User: Which surface does this nanobody cover on its target, a DHHA1 domain-containing protein from Candidatus Saccharibacteria?

Target: MWRLVALLETYPDGKLTARLRGNLPIADTVAGYFGGGGHPYAAGFRVYESYDEIVRELVTATDQALQEAEQG

Starting nanobody: QVQLVESGGGLVQAGGSLRLSCAASGSISGIKNMGWYRQAPGKQREVVATSTRDGYILYADSVKGRFTISRDNDKNTVDLQMNNLKPEDTADYYCRAMKAVSDDIYRVYWGQGTQVTVSS

In silico complex, binder last:
Amino acid sequence: MWRLVALLETYPDGKLTARLRGNLPIADTVAGYFGGGGHPYAAGFRVYESYDEIVRELVTATDQALQEAEQG
Amino acid sequence: QVQLVESGGGLVQAGGSLRLSCAASGSISGIKNMGWYRQAPGKQREVVATSTRDGYILYADSVKGRFTISRDNDKNTVDLQMNNLKPEDTADYYCRAMKAVSDDIYRVYWGQGTQVTVSS
Repeated sequence: MWRLVALLETYPDGKLTARLRGNLPIADTVAGYFGGGGHPYAAGFRVYESYDEIVRELVTATDQALQEAEQG
Repeated sequence: QVQLVESGGGLVQAGGSLRLSCAASGSISGIKNMGWYRQAPGKQREVVATSTRDGYILYADSVKGRFTISRDNDKNTVDLQMNNLKPEDTADYYCRAMKAVSDDIYRVYWGQGTQVTVSS
């Protein structure tokens, strides 16, 4: 059972890109925390921020978005 | 460069209220998202509330109904009204802003933080 999967790519200039996919309609909500967006099942963002900080923030934002989706 | 300056932290008893304020200055053109994160001792930093320039507001479940974020797009300020504070709200609170630096690419800026301590 898929909930949300994030593909993160980092670049030498400090850019990080994220592609979010899932089987619950939260990808655009999660991406929105980072200035991005897309569709509820497929979204992304691009940001100059460290990988470690983004992973930490992404886990938190995803958990909150999952809780909101399960209550809806 | 964007500078973020937080204010309003302090010591308060459980059940009390505080209002945090954050002002952005410097190269503020292109700021889209502004919000508040917090980090308690021994825990990872977590989102508290965020506001997009378009007016969408997201809250962590743990603060819904107690905290209210408000934003002034003309002044590039974001405030967090915190009511019915609990000891578990004790943390360093950080202002966070996201600014467009090129087409669809954003850079994240953090303030230095303001301490909120809620005593029982």

Model: The modelled site spans two helical stretches of the target, around Y33 and from E53 to Q67, plus a strand and loop from R46 to E49. All structures and binding effects here are computed rather than measured. Nanobody numbering is sequential along the chain.

User: Is the V101→F + R107→L variant a stronger binder?

Model: No, it's predicted to be weaker. These edits make the binder's CDR3 more hydrophobic and remove a positive charge. Neither this design nor the start can be placed reliably on the target, so contacts offer no explanation.

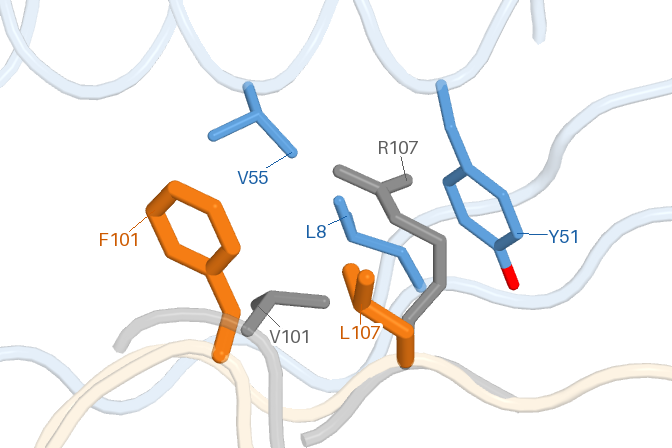
V101→F + R107→L near target L8, Y51 and V55, with the old binder overlaid on the new pose, old side chains gray, new ones orange and target residues blue. Only one of the repeated predictions is pictured each time, with dashes for its possible hydrogen bonds; the text follows the consensus of the predictions, so the two can differ.

User: Does binding get worse or better with R107→H + V108→I?

Model: Worse than the start, most likely, going by the prediction. CDR3 trades arginine for a mostly neutral ring and gains bulk at 108. The placement stays uncertain, and neither edit can be blamed alone.

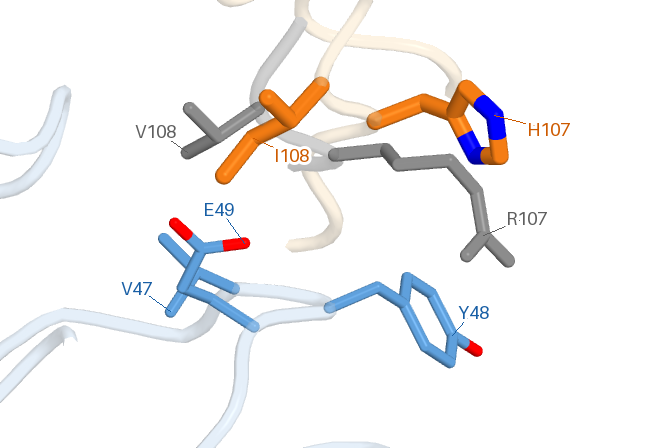
R107→H + V108→I with target V47, Y48 and E49.

User: Tell me if I105→D compromises binding.

Model: Yes, predicted binding is compromised. A hydrophobic CDR3 side chain becomes a short acid, which is costlier to bury, but there are no dependable contacts to support that explanation.

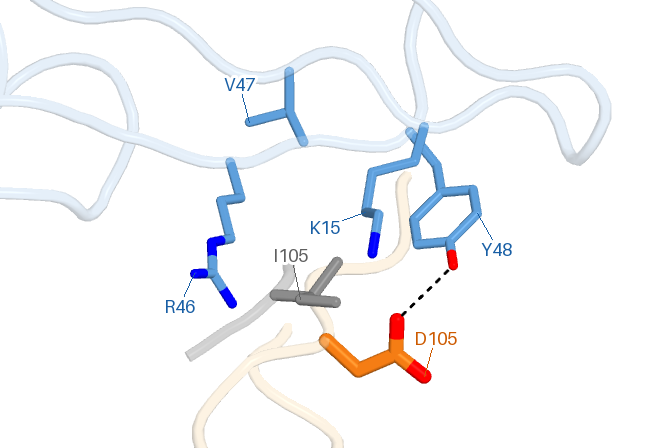
I105→D with target K15, R46, V47 and Y48.

User: Rate N33→T as positive, negative, or null for affinity.

Model: Null is the expectation. One small polar residue replaces another in the binder's CDR1, and its position on the target remains unresolved.

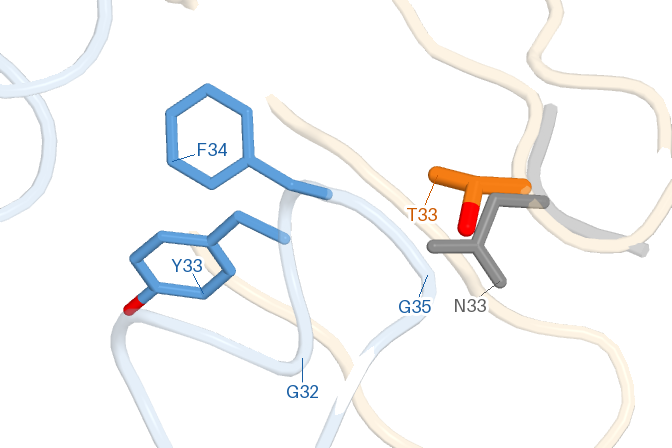
N33→T with target G32, Y33, F34 and G35.

User: Is the D104→Y variant a stronger binder?

Model: No, it's modelled as weaker. A large aromatic ring replaces a small acid in CDR3. Without a settled arrangement, lost charge and added bulk are both possible causes.

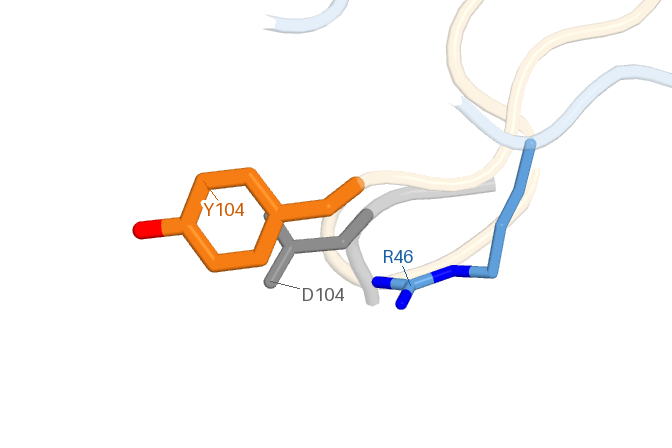
D104→Y with target R46.

User: Does binding get worse or better with D104→G?

Model: Neither, the prediction suggests. The placement is still unclear, but glycine also removes the charge, so tyrosine's penalty probably reflects its size or hydrophobicity.

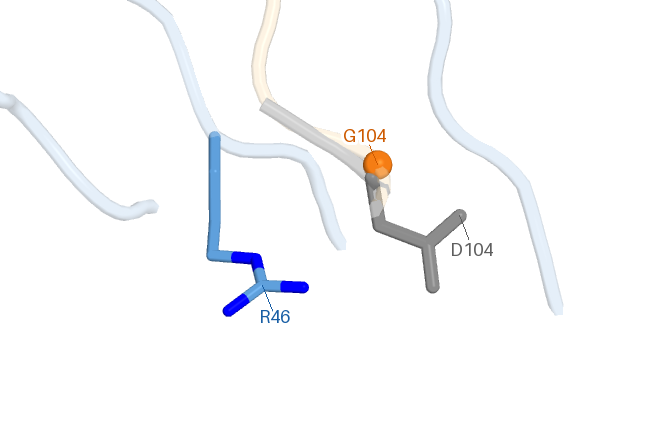
D104→G with target R46.

User: Tell me if I57→T compromises binding.

Model: No, computed binding is about the same. This CDR2 side chain becomes smaller and more polar while staying branched, and no clear binding mode emerges.

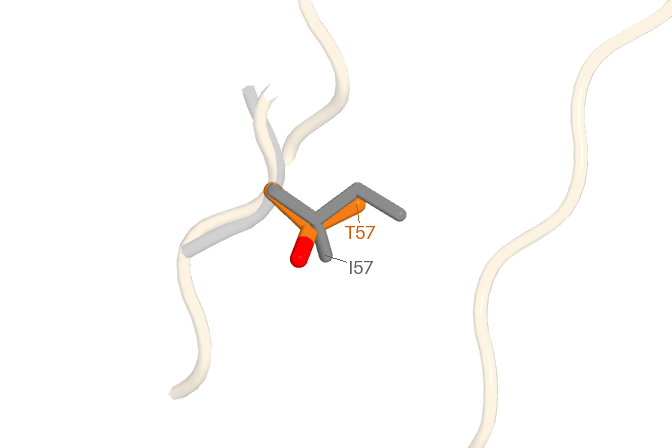
I57→T, with the old binder overlaid on the new pose and no target residue near enough to draw.

User: Rate T50→S as positive, negative, or null.

Model: Null for predicted affinity. The CDR2 residue keeps its hydroxyl and loses a methyl, with contacts still undetermined. The start remains the best design so far.

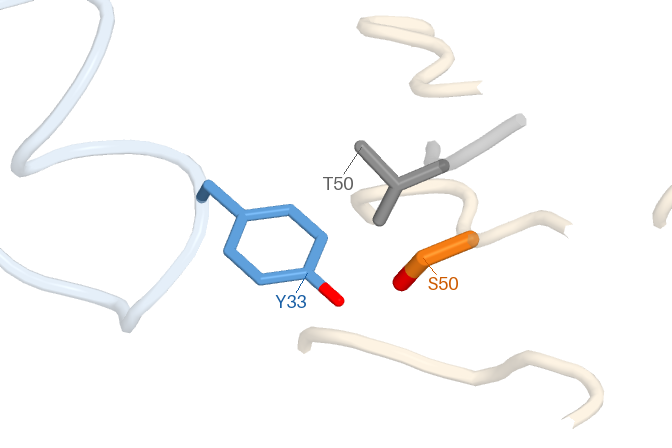
T50→S with target Y33.

User: Is the V108→A variant a stronger binder?

Model: Yes, it's predicted to be stronger. The nanobody now takes a well-defined position, with A108 in CDR3 just brushing target Y48 and E49. Plausibly, alanine fits beside this target loop where branched valine crowds it. This becomes the best design so far, and the edit carries forward.

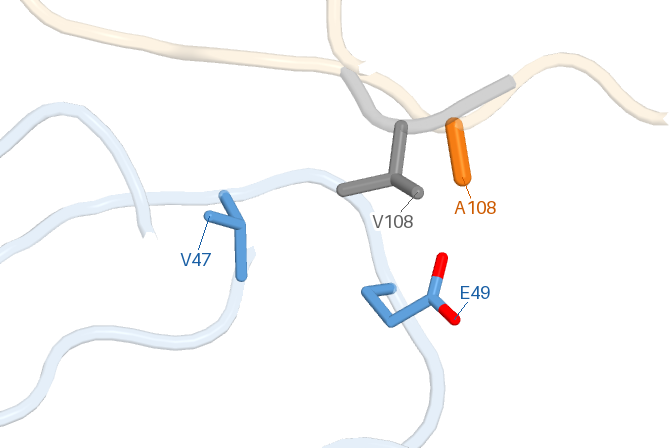
V108→A with target V47 and E49.

User: Does binding get worse or better on adding D104→I?

Model: Worse, by the prediction. Binder D104 only grazes target R46, yet with isoleucine the whole placement becomes unreliable. Together with tyrosine, this suggests that bulky hydrophobic groups suit this spot poorly.

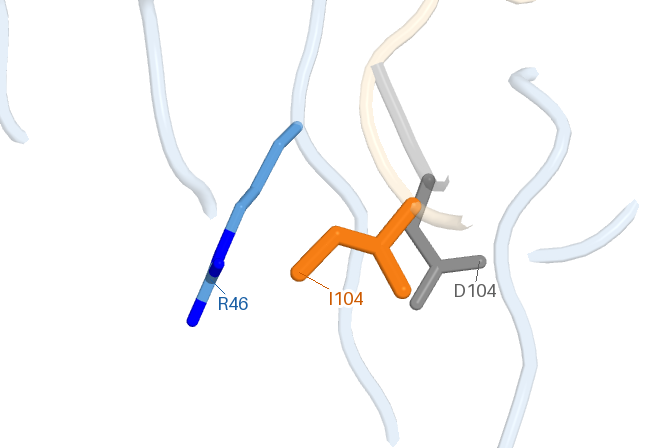
D104→I with target R46.

User: Tell me if Y59→H compromises binding.

Model: No, modelled binding is intact. In CDR2, Y59 scarcely reaches target Q64, whereas H59 hydrogen-bonds to it through the backbone. Binder Y56 also gains contact with target T29, and binder D61 a hydrogen bond to target Q67. These additions bring no clear predicted benefit, and the edit isn't kept.

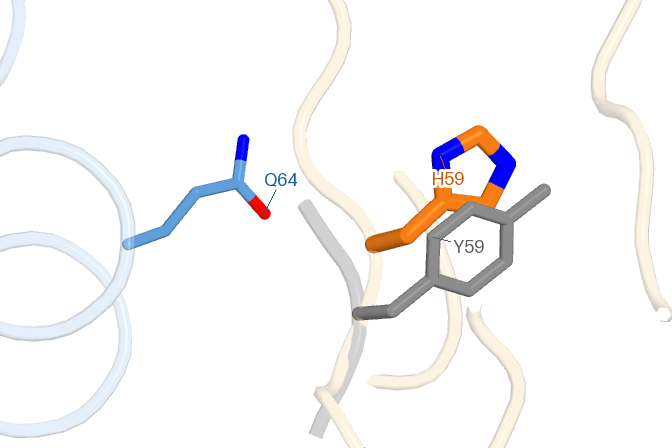
Y59→H with target Q64.

User: Rate D104→S as positive, negative, or null.

Model: Most likely null, as computed. Serine hydrogen-bonds to target R46, which aspartate only skims. Like glycine, it fits the idea that small residues are tolerated here. The best design so far still carries only V108→A.

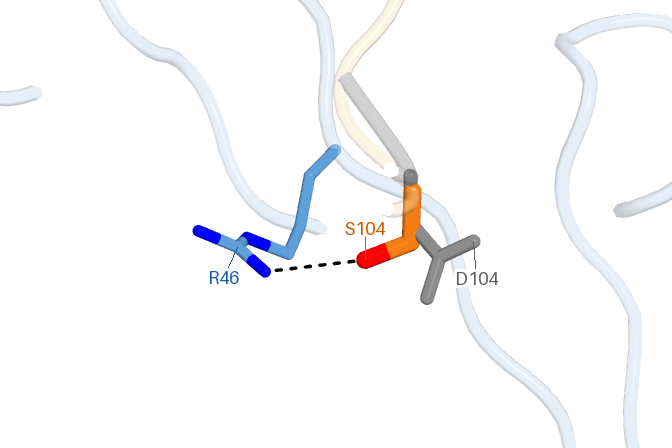
D104→S with target R46.

User: Is the R96→Q variant a stronger binder?

Model: No, it's predicted to be far weaker. R96 in the binder's CDR3 forms a salt bridge with E57 on a target helix. Shorter, neutral glutamine cannot supply that charge pairing, and the binder loses its defined position, suggesting that the bridge is an anchor.

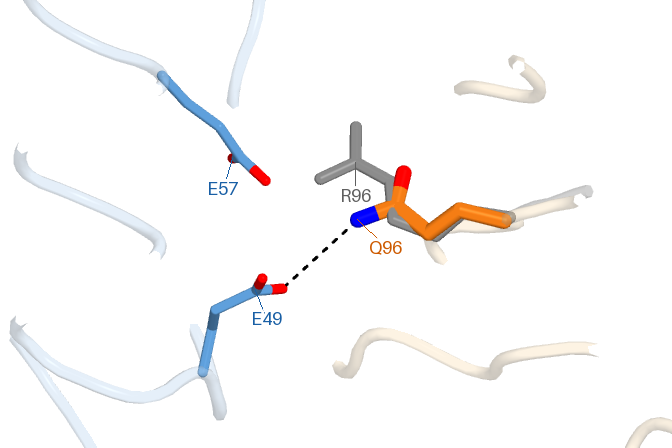
R96→Q with target E49 and E57.

User: Does binding get worse or better with N33→T + D104→G?

Model: Better, according to the prediction. Binder N33 hydrogen-bonds to the backbone of target Y33, while T33 only lightly meets target G32, Y33 and G35. Binder G104, like the aspartate, grazes target R46, and framework K64 now rests against target Q64.

These contacts don't readily explain the gain. Each edit is neutral in the starting design and neither is tried singly alongside A108, so credit belongs to the pair. Both join the best design so far.

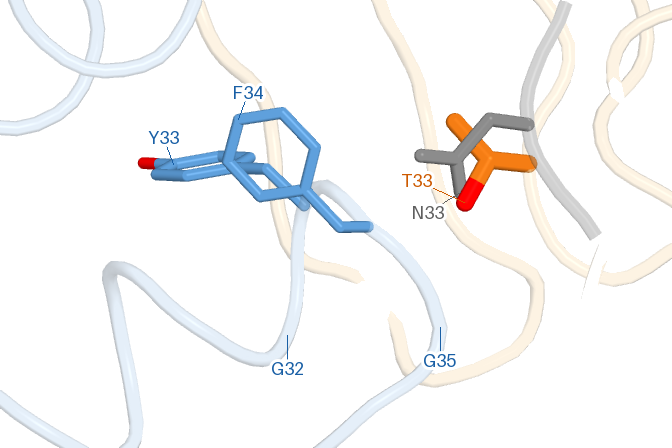
N33→T with target G32, Y33, F34 and G35.

User: Tell me if A108→V compromises binding.

Model: Yes, predicted binding is severely compromised. In the best design so far, A108 lies against target E49 and hydrogen-bonds to it through its own backbone. Restoring valine leaves no trustworthy placement, supporting the inference that a small side chain lets this backbone approach closely.

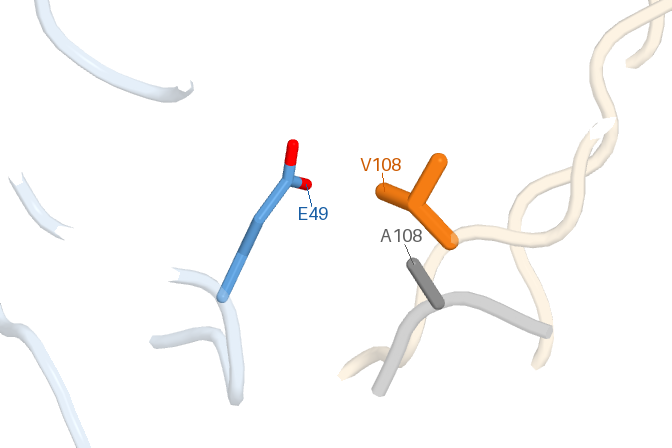
A108→V with target E49.

User: Rate R96→N + Y106→I as positive, negative, or null.

Model: Strongly negative for computed affinity. Beforehand, binder R96 pairs with target E57, while binder Y106 sits against target G35 and makes backbone-to-backbone hydrogen bonds with target R46 and Y48. Afterwards, the arrangement is uncertain. Given R96→Q, losing arginine could be enough, so the cost of Y106→I is unknown.

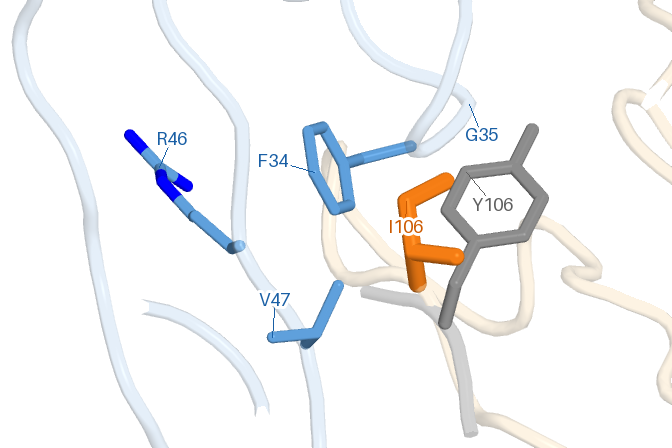
Y106→I with target F34, G35, R46 and V47.

User: Is the Y56→D variant a stronger binder?

Model: Yes, it's predicted to be much stronger. In CDR2, Y56 leans on target T29 and Y33. D56 keeps only the Y33 contact, while the binder's framework V47 newly meets target E57. Shedding the ring may let the nanobody settle better against the helices, though the contacts alone don't explain so large a gain. This is now the best design so far.

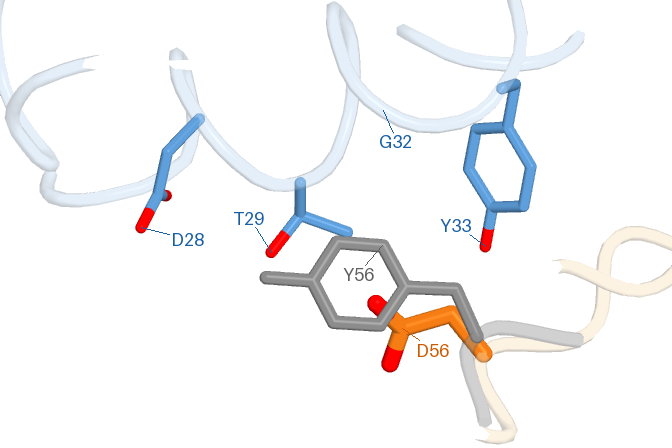
Y56→D with target D28, T29, G32 and Y33.

User: Does binding get worse or better with I105→D in this design?

Model: Most likely neither, as modelled. Binder I105 lies across target R46, V47 and Y48. Aspartate loses the V47 contact, keeps the others and forms salt bridges with target K15 and R46. Charge pairing may just offset the lost hydrophobic contact, and the edit isn't kept. Since it lowers predicted binding in the starting design, its effect appears to depend on the surrounding sequence.

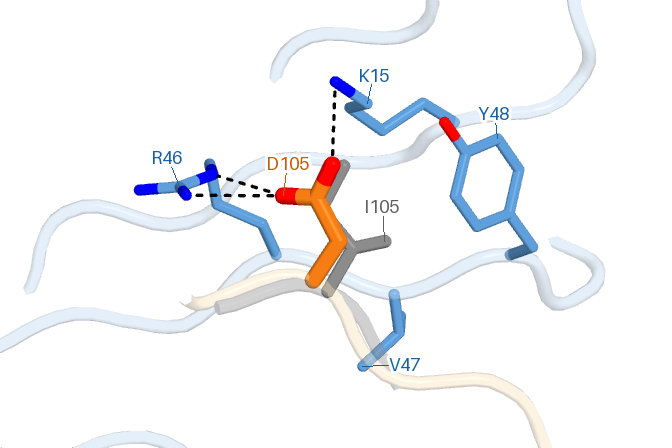
I105→D with target K15, R46, V47 and Y48.

User: Which design is best overall, and what does this target want?

Model: The best carries N33→T + Y56→D + D104→G + V108→A. It is predicted to bind far better than the start, with a confidently modelled interface.

Its sequence: QVQLVESGGGLVQAGGSLRLSCAASGSISGIKTMGWYRQAPGKQREVVATSTRDGDILYADSVKGRFTISRDNDKNTVDLQMNNLKPEDTADYYCRAMKAVSDGIYRAYWGQGTQVTVSS

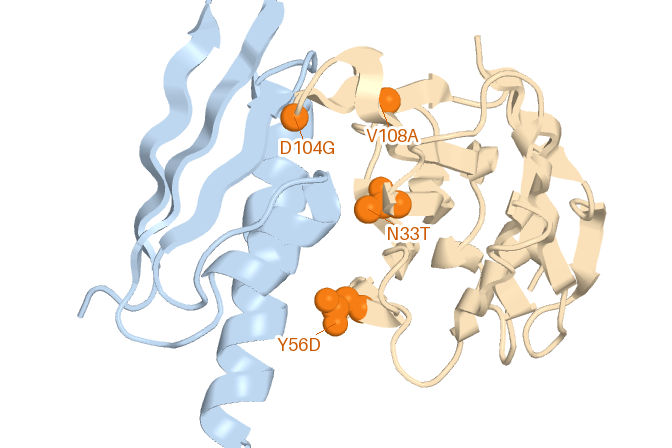
The whole final complex, with the target pale blue, the binder pale orange and side chains that differ from the start as orange spheres.

The predictions favor arginine at binder position 96, pairing with target E57, and a small alanine at 108, beside target E49. CDR3 follows the target's R46 to Y48 stretch, with backbone hydrogen bonds from binder Y106. Position 105 accepts either isoleucine's packing or aspartate's salt bridges in this design, and 104 accepts glycine, or serine and aspartate in an earlier one.

Around target Y33, the predictions favor aspartate over tyrosine at binder 56, and threonine at 33 when combined with glycine at 104. Binder L58 adds hydrophobic contact with target Y33, T60, A61 and Q64. Framework Y37, Q44 and R45 make polar links to target E57, R56 and E53, respectively, though no edit tests these residues or L58.

The predictions argue against removing the arginine at binder 96, putting branched valine at 108, or placing a bulky hydrophobic side chain at 104.